User: The target is an anti-sigma factor antagonist from Thermomonosporaceae, and the binder is a 90-residue minibinder.

Target sequence: MTQMAASLEEAPQGRLRIHTEYAASCAVLHVHGEIDVLTADVLRERAASAAAPLARPRLVLDLDGVSFCDSSGLNALITVWKAARSRRGDMVVARPPEVCRRILARTGLDQHIGVSPTVAHALRRIASR

Starting binder: GLSEKGIKVLEEMREIIKEFLEGKISPSQANKKNAKAQSKYPVTKPELAEQYLDLFLKFMAIFAISGDEPTEEKKEGARELLKLVEEALA

In silico complex, binder last:
């Protein structure tokens, strides 16, 4: 019933905005903007912060609002994923736009990380793991 | 073509791949060194060339995504990537 207070954190100049909410014992990060060398640390830090109070961090990264993601952004996603798995948690990507899907496919990361067409699907997927 | 910063980061990638193939560093160490190189020579999205981005994505597929074992498959992929990086720098 009680919804945890949503938080918004922005990288300099508003290039990356992240809204975190908790649902079904998972942290959902709604990511908006650009994930690149200048903003990747913000994503890593926000994900680590969202995961910290969870014994088994189950993270859903909602990428619908992402307009750009390069190699630095992808490395950040991998870092978050590996950190969650090291604590017996997991990470699922929801609603990756074409720019993110292309990068995920070219690296084969979509074969290792769950990818879902909706946040609701991602929550069901990560809850069953 | 590649930017001056893009050239420098690819030169770093070349050396990192060589260190891995020589058995001096693990896949995760290679990924950490490459991330440091990218921070040192940041290339923003408007200047990214397709070849440069493709090389970085291939690097991460080998070194960042899977386990830390220097399997023969990773070594073969690294040798192929090294050729591509050297061609890009030529």
């Amino acid at each position: 019933m009680t919804q945890m207070a949503a938080s918004l954190e922005e990288a300099p100049q508003g290039r990356l905005r992240i809204h975190t909410e908790y649902a079904a014992s998972c942290a959902v990060l709604h990511v908006h903007g650009e994930i690149d060398v200048l903003t990747a640390d913000v994503l890593r830090e926000r994900a680590a912060s969202a995961a910290a109070p969870l014994a088994r961090p189950r993270l859903v990264l909602d990428l619908d609002g992402v307009s750009f993601c390069d190699s630095s952004g992808l490395n950040a996603l991998i870092t978050v994923w590996k950190a969650a798995r090291s604590r017996r948690g997991d990470m699922v990507v929801a609603r990756p736009p074409e720019v993110c899907r292309r990068i995920l496919a070219r690296t084969g990361l979509d074969q290792h990380i769950g990818v879902s067409p909706t946040v609701a699907h991602a929550l069901r997927r990560i809850a069953s793991r | 073509g590649l930017s001056e910063k893009g050239i420098k980061v690819l030169e770093e990638m070349r050396e990192i791949i060589k260190e891995f193939l020589e058995g001096k560093i693990s896949p995760s160490q290679a990924n950490k060194k490459n991330a440091k190189a990218q921070s040192k020579y940041p290339v923003t999205k408007p200047e990214l060339a397709e070849q440069y981005l493709d090389l970085f994505l291939k690097f991460m597929a080998i070194f960042a995504i899977s386990g830390d074992e220097p399997t023969e498959e990773k070594k073969e992929g690294a040798r192929e990537l090294l050729k591509l990086v050297e061609e890009a720098l030529a």

What is the site like?

Reply: It is a patch of target helices and loops. It offers hydrophobic side chains such as L38, F68, L74, I78 and I103, polar ones such as S71, N75 and T107, and charged ones such as D41, K82 and R106. All the structures and binding outcomes here come from computation, and none is measured.

User: The starting binder is the first parent sequence, and it has no reliable placement on the target, so its contacts are unknown. If I introduce M60→L in its third helix, does binding go down?

Reply: Yes, predicted binding drops. Leucine is branched and less flexible than methionine, but the mutant cannot be placed reliably either, so no contact explains the loss.

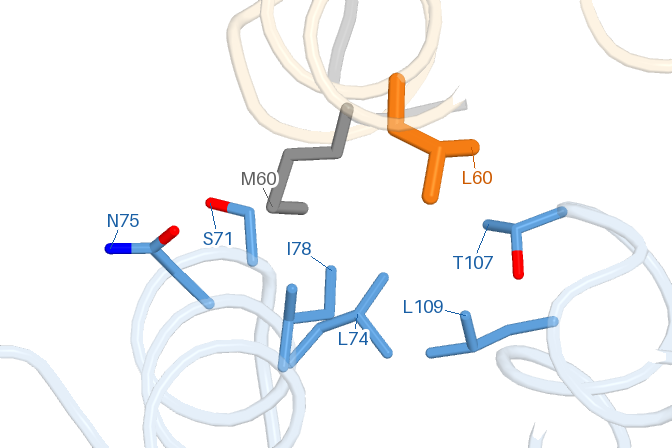
Binder M60→L, with the old side chain gray and the new one orange, among blue target residues including S71, L74 and N75. These views use one predicted model apiece and draw its polar contacts as dashes; the text goes by what most predictions agree on, which may be fewer bonds.

User: Does K45→M, in a binder loop, show enhanced affinity over the parent sequence?

Reply: No, predicted affinity is diminished. Methionine keeps much of lysine's length without its positive charge. The charge may matter, though the docking remains uncertain.

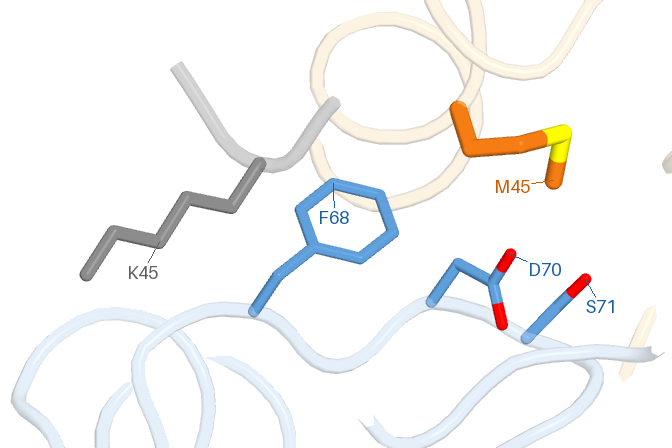
Binder K45→M near target F68, D70 and S71, with the old binder overlaid on the new pose.

User: Does K45→G, at the same position, compromise recognition of the target?

Reply: Yes, modelled recognition is compromised, again without a trustworthy complex. Both replacements remove a charge, which fits a role for lysine, and glycine may also loosen the loop.

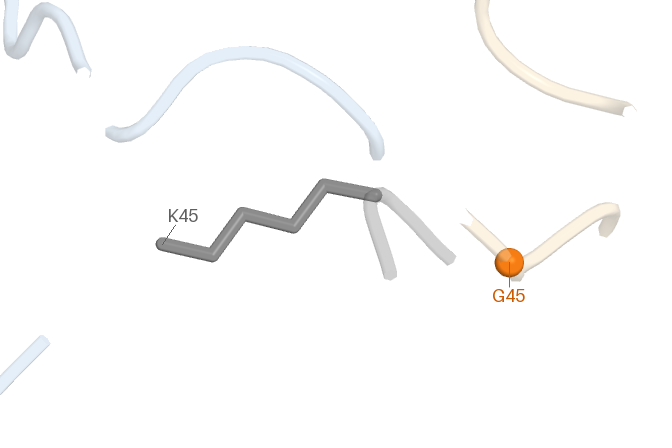
Binder K45→G, with the old binder overlaid on the new pose and no target residue close enough to draw.

User: Is S39→M in binder helix 2, together with D54→P in helix 3, likely to harm binding?

Reply: Yes, the pair is predicted to be harmful. Proline lacks the backbone hydrogen that a helix relies on, making it a suspect, but there are no dependable contacts and the two effects cannot be separated.

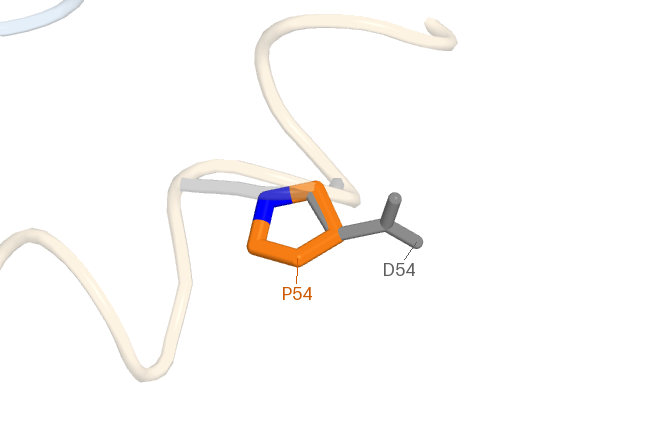
Binder D54→P, with the old binder superimposed on the new pose and no target residue within drawing range.

User: Can the binder loop mutant S66→W out-bind the parent sequence?

Reply: No, it is expected to fall short. A bulky ring may fit this loop poorly, though that is a guess while the binding arrangement is unresolved. The parent sequence is still the starting one.

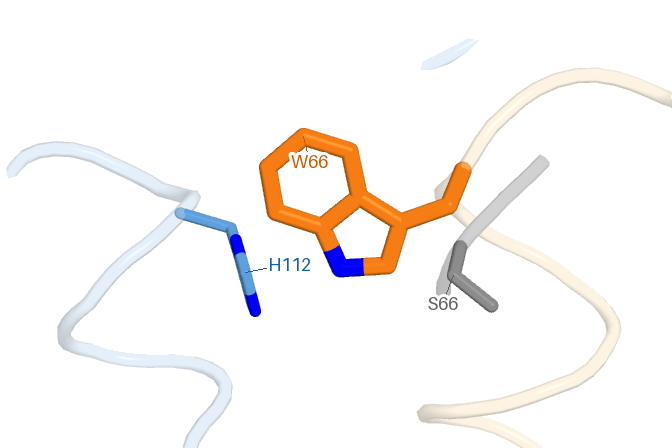
Binder S66→W beside target H112.

User: Pick the right word for binding with A61→R in binder helix 3 plus S66→G in the following loop: stronger or weaker?

Reply: Stronger, in the prediction, and the binder now has a credible position on the target. Its R61 lies against target T107 and hydrogen-bonds to that residue's backbone, while its G66 grazes target K82. A longer reach at 61 or a more flexible loop at 66 could help, but neither is tested alone. Both mutations enter the parent sequence.

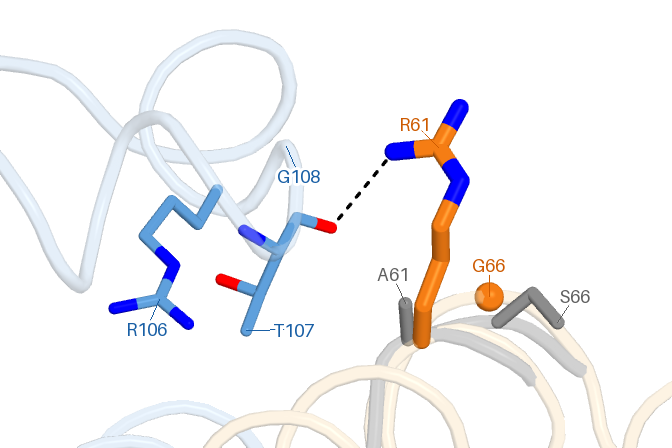
Binder A61→R and S66→G, shown with target R106, T107 and G108.

User: Binder N31, in helix 2, hydrogen-bonds to target N75, and binder R61 holds target T107. If I introduce N31→S and R61→I, does binding go down?

Reply: Yes, predicted binding drops sharply, and the placement becomes unreliable. Serine may be too short to reach target N75, and isoleucine's side chain cannot hydrogen-bond. Either change could be responsible.

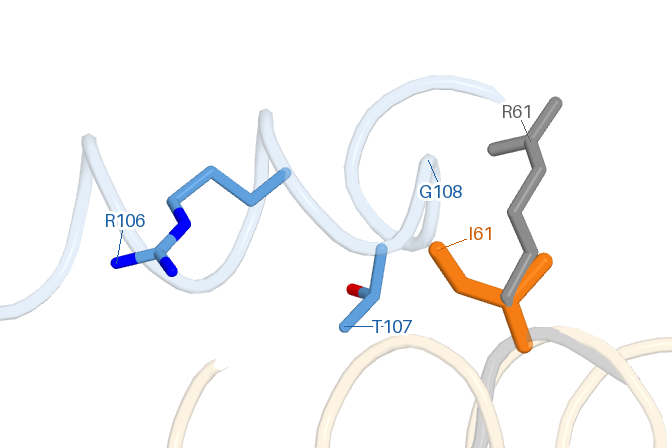
Binder R61→I near target R106, T107 and G108, with the mutant overlaid on the earlier design's pose.

User: Binder L57, in helix 3, nestles against target I103, R106 and T107. Binder I65, in the loop, meets target I78, T107, L109 and H112. Does L57→G with I65→A enhance affinity?

Reply: No, computed affinity is greatly diminished, and no convincing complex remains. Both mutations strip away hydrophobic bulk, probably leaving two target patches uncovered, and glycine may also weaken the helix.

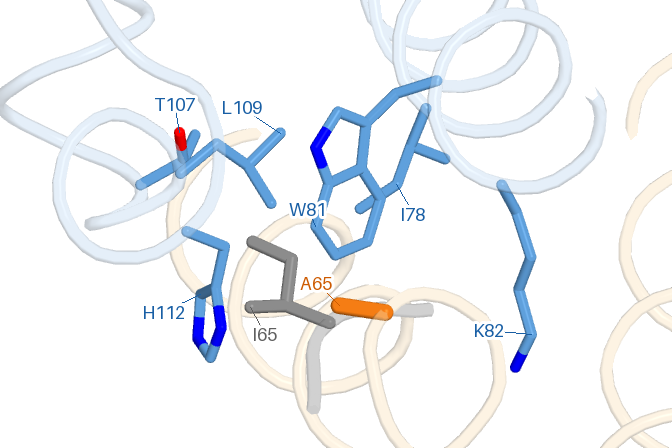
Binder I65→A among target residues including I78, T107, L109 and H112.

User: Does L57→N alone, replacing that same contact with target I103, R106 and T107, compromise recognition?

Reply: Yes, severely, according to the prediction, which no longer settles on a docking. Asparagine is close to leucine in size but polar, so this patch seems to need a nonpolar surface.

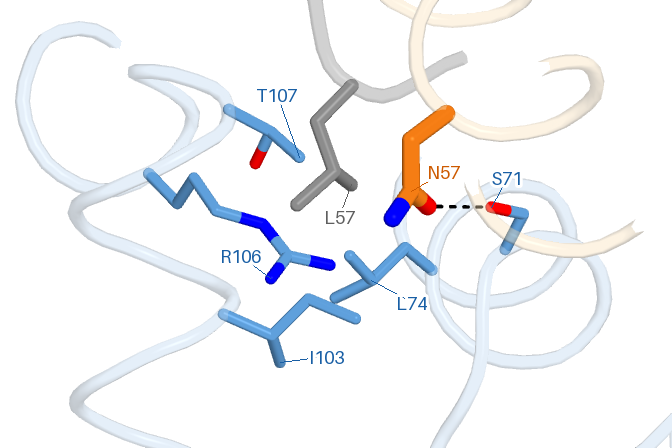
Binder L57→N with target S71, L74, I103, R106 and T107.

User: In binder helix 3, R61 engages target T107, and the backbone of A64 hydrogen-bonds to target K82. Is R61→H with A64→D likely to be harmful?

Reply: Yes, it is predicted to be very harmful, leaving no trustworthy contacts. Histidine has less reach than arginine, and aspartate may be costly to bury near target I78, even with a lysine nearby. The blame cannot be divided between them.

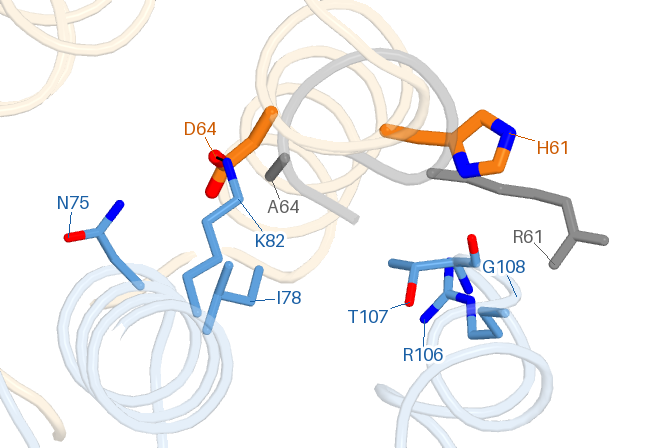
Binder R61→H and A64→D with target residues including I78, K82 and T107.

User: Binder L57 touches the positively charged target R106, as well as I103 and T107. Can L57→D out-bind the parent sequence?

Reply: No, its modelled binding falls far short, with no dependable placement. Any attraction to the arginine is probably outweighed by burying a charge and losing hydrophobic contact, in line with the asparagine result. The parent sequence keeps its leucine.

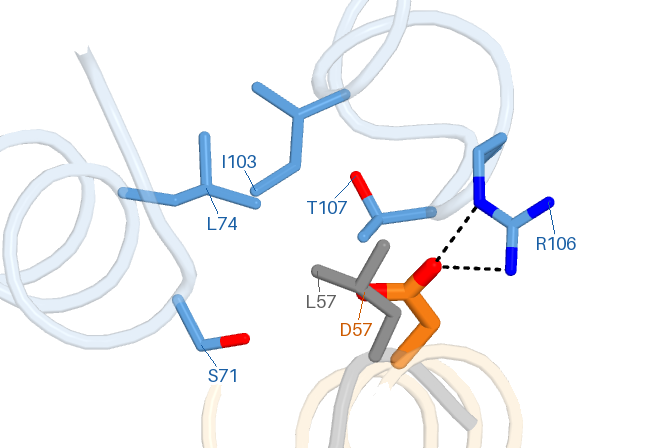
Binder L57→D with target S71, L74, I103, R106 and T107.

User: Binder S39, in helix 2, only brushes target V37. Which word fits binding with S39→K: stronger or weaker?

Reply: Stronger, as modelled. The lysine forms a salt bridge with target D41, although it also comes near the positive charge of target R44. The attraction appears to outweigh the repulsion, and K39 joins the parent sequence.

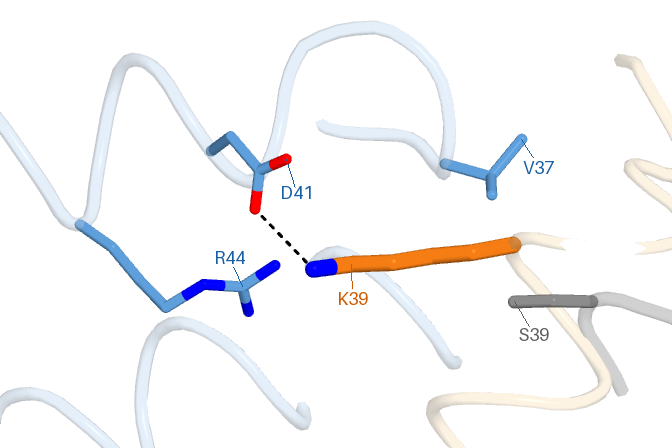
Binder S39→K near target V37, D41 and R44.

User: Binder E50, in helix 3, forms salt bridges with target R102 and R106. So if I introduce E50→Y, does binding go down?

Reply: Yes, it is predicted to drop. Tyrosine finds no lasting contact with the target, and a neutral ring presumably cannot replace a negative charge beside these arginines. E50 stays.

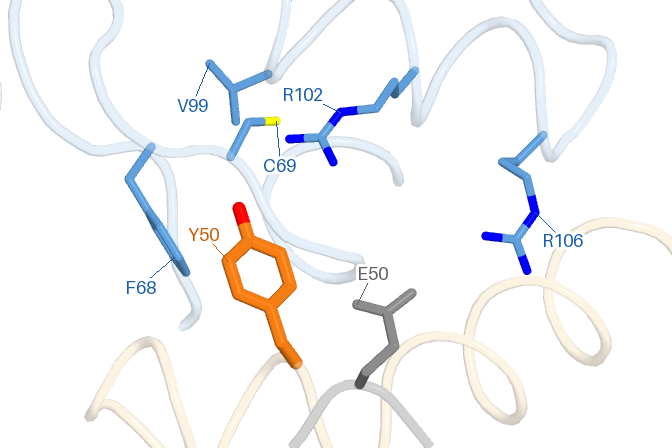
Binder E50→Y with target residues including F68, R102 and R106.

User: Binder F56, also in helix 3, rests against target S71. Does F56→Q show enhanced affinity over the parent sequence?

Reply: Yes, predicted affinity is greatly enhanced. Glutamine still rests against target S71. Elsewhere, binder P42 gains contact with target L38, while binder Q38 loses its hydrogen bond to target S71. A slimmer, polar side chain may suit the serine and let the binder settle differently, though the contacts only partly explain so large a gain. Q56 is carried forward.

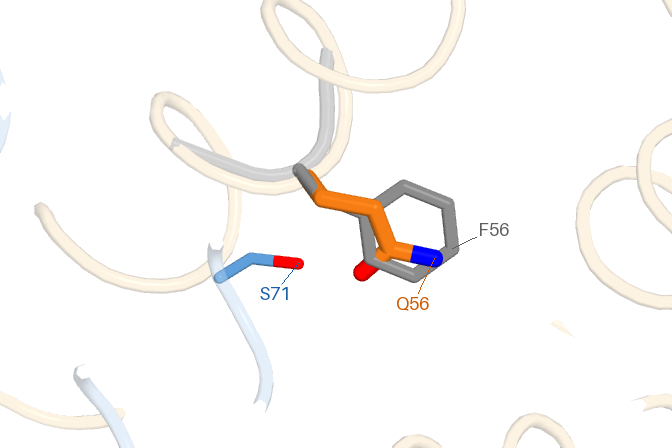
Binder F56→Q beside target S71.

User: Binder M60 now lies against target S71, L74 and N75. In this parent sequence, does M60→L compromise recognition?

Reply: No, modelled recognition improves. Leucine touches the same residues, while binder A64 gains packing against target I78 and the backbone of binder G66 gains a hydrogen bond to target K82. The more compact side chain may let the end of the helix sit closer. Since this mutation fares worse in the starting binder, its value seems to depend on the surrounding interface. L60 is kept.

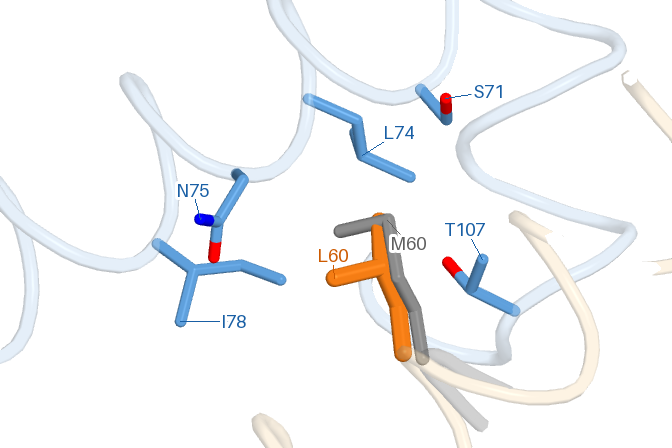
Binder M60→L among target S71, L74, N75, I78 and T107.

User: In the binder's loops, L48 leans on target F68, and I65 on target I78, T107, L109 and H112. Is L48→A with I65→K likely to harm binding?

Reply: Yes, harm is expected. Alanine makes no consistent contact. Lysine still meets target L109 and H112 and hydrogen-bonds to the T107 backbone, but no longer covers I78. The new bond probably fails to repay the lost hydrophobic packing, though each mutation's share is unknown. Neither is kept.

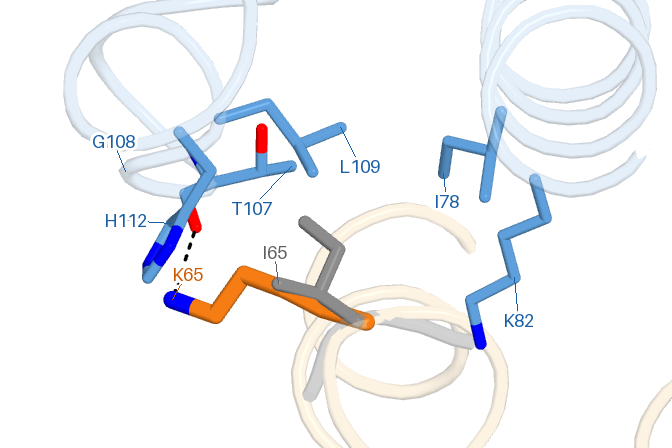
Binder I65→K with target residues including I78, T107, L109 and H112.

User: Binder E11, in helix 1, has no persistent contact with the target. Can E11→K out-bind the parent sequence?

Reply: No, the prediction is roughly a tie. Lysine does not engage the target either, so the charge reversal is probably too remote to matter. The parent sequence is unchanged.

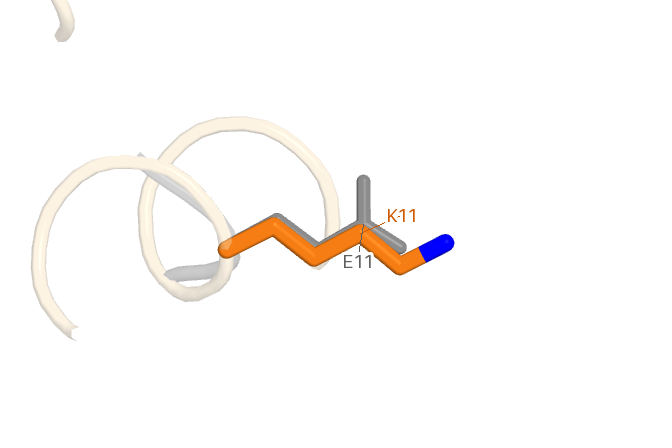
Binder E11→K, with no target residue near enough to show.

User: Binder R61 currently rests on target T107 without the earlier hydrogen bond. Is binding with R61→T stronger or weaker?

Reply: Neither; it is computed to be about equal. Threonine only skims target R106 and T107, which suggests that arginine's length and charge are dispensable in this background. With no clear gain, R61 stays.

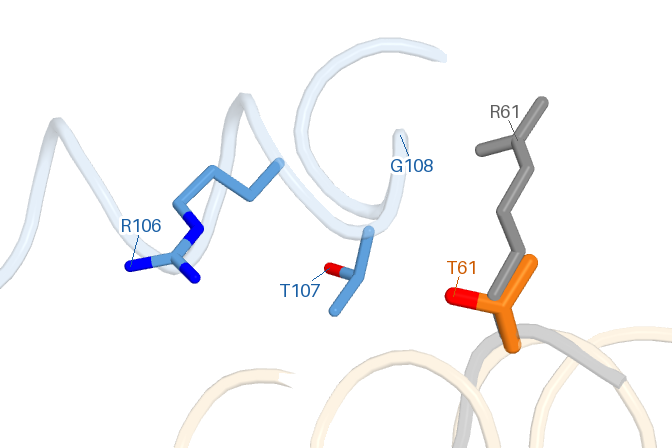
Binder R61→T near target R106, T107 and G108.

User: In binder helix 3, D54 forms a salt bridge with target R106, while A64 touches target I78 and hydrogen-bonds through its backbone to target K82. If I introduce D54→Y and A64→M, does binding go down?

Reply: Yes, predicted binding drops. Tyrosine loses the salt bridge and merely brushes target R106. Methionine keeps alanine's contacts, but binder I65 loses its packing against target I78 and T107. The missing charge, crowding by methionine, or both could be the cause, and neither mutation is kept.

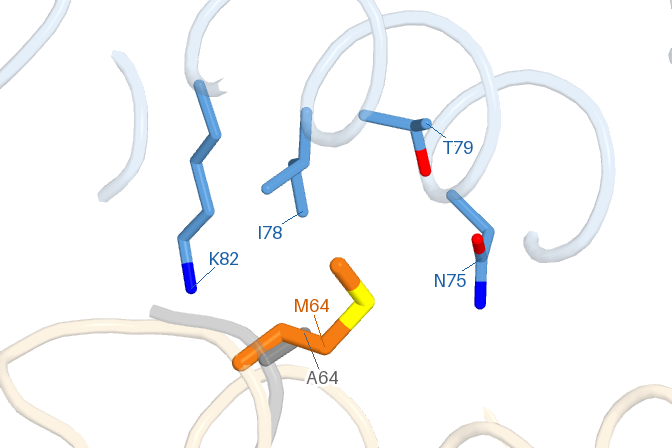
Binder A64→M with target N75, I78, T79 and K82.

User: Which design ranks highest overall?

Reply: It is the one carrying S39→K, F56→Q, M60→L, A61→R and S66→G. Its predicted binding is far better than the starting binder's, and its interface is modelled with confidence.

Final binder: GLSEKGIKVLEEMREIIKEFLEGKISPSQANKKNAKAQKKYPVTKPELAEQYLDLQLKFLRIFAIGGDEPTEEKKEGARELLKLVEEALA

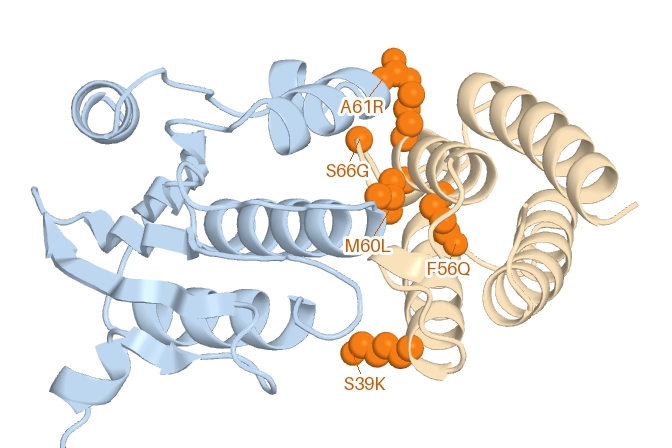
The whole final complex, with the target pale blue, the binder pale orange and the side chains that differ from the start as orange spheres.

User: So what does this target want from a binder?

Reply: The predictions favor a hydrophobic strip along binder helix 3 and the loop after it. Binder L57 covers target I103, R106 and T107, and has the clearest support, since polar or acidic replacements alone cost a great deal. Binder L60 sits on target L74 and N75, and binder I65 on target I78, L109 and H112. Beside them, the favored design has a polar glutamine at 56, facing target S71, and small residues at 64 and 66.

Around that strip, the predictions favor complementary charges: binder E50 and D54 with target R106, binder K39 with target D41, and binder K45 with target E34. Binder N31 and Q38 hydrogen-bond to target N75 and S72, respectively, while the binder loop holding P42, T44 and L48 covers target V37, L38 and F68.

They disfavor polarity at binder position 57, phenylalanine at 56 and loss of the charge at 45 or 50. Tryptophan at 66 also fares poorly. Proline or tyrosine at 54, bulk or charge at 64, and loss of hydrophobic bulk at 48 or 65 look risky, though that evidence comes only from paired mutations. Position 11 tolerates lysine, and position 61 tolerates threonine once the rest of the interface is in place.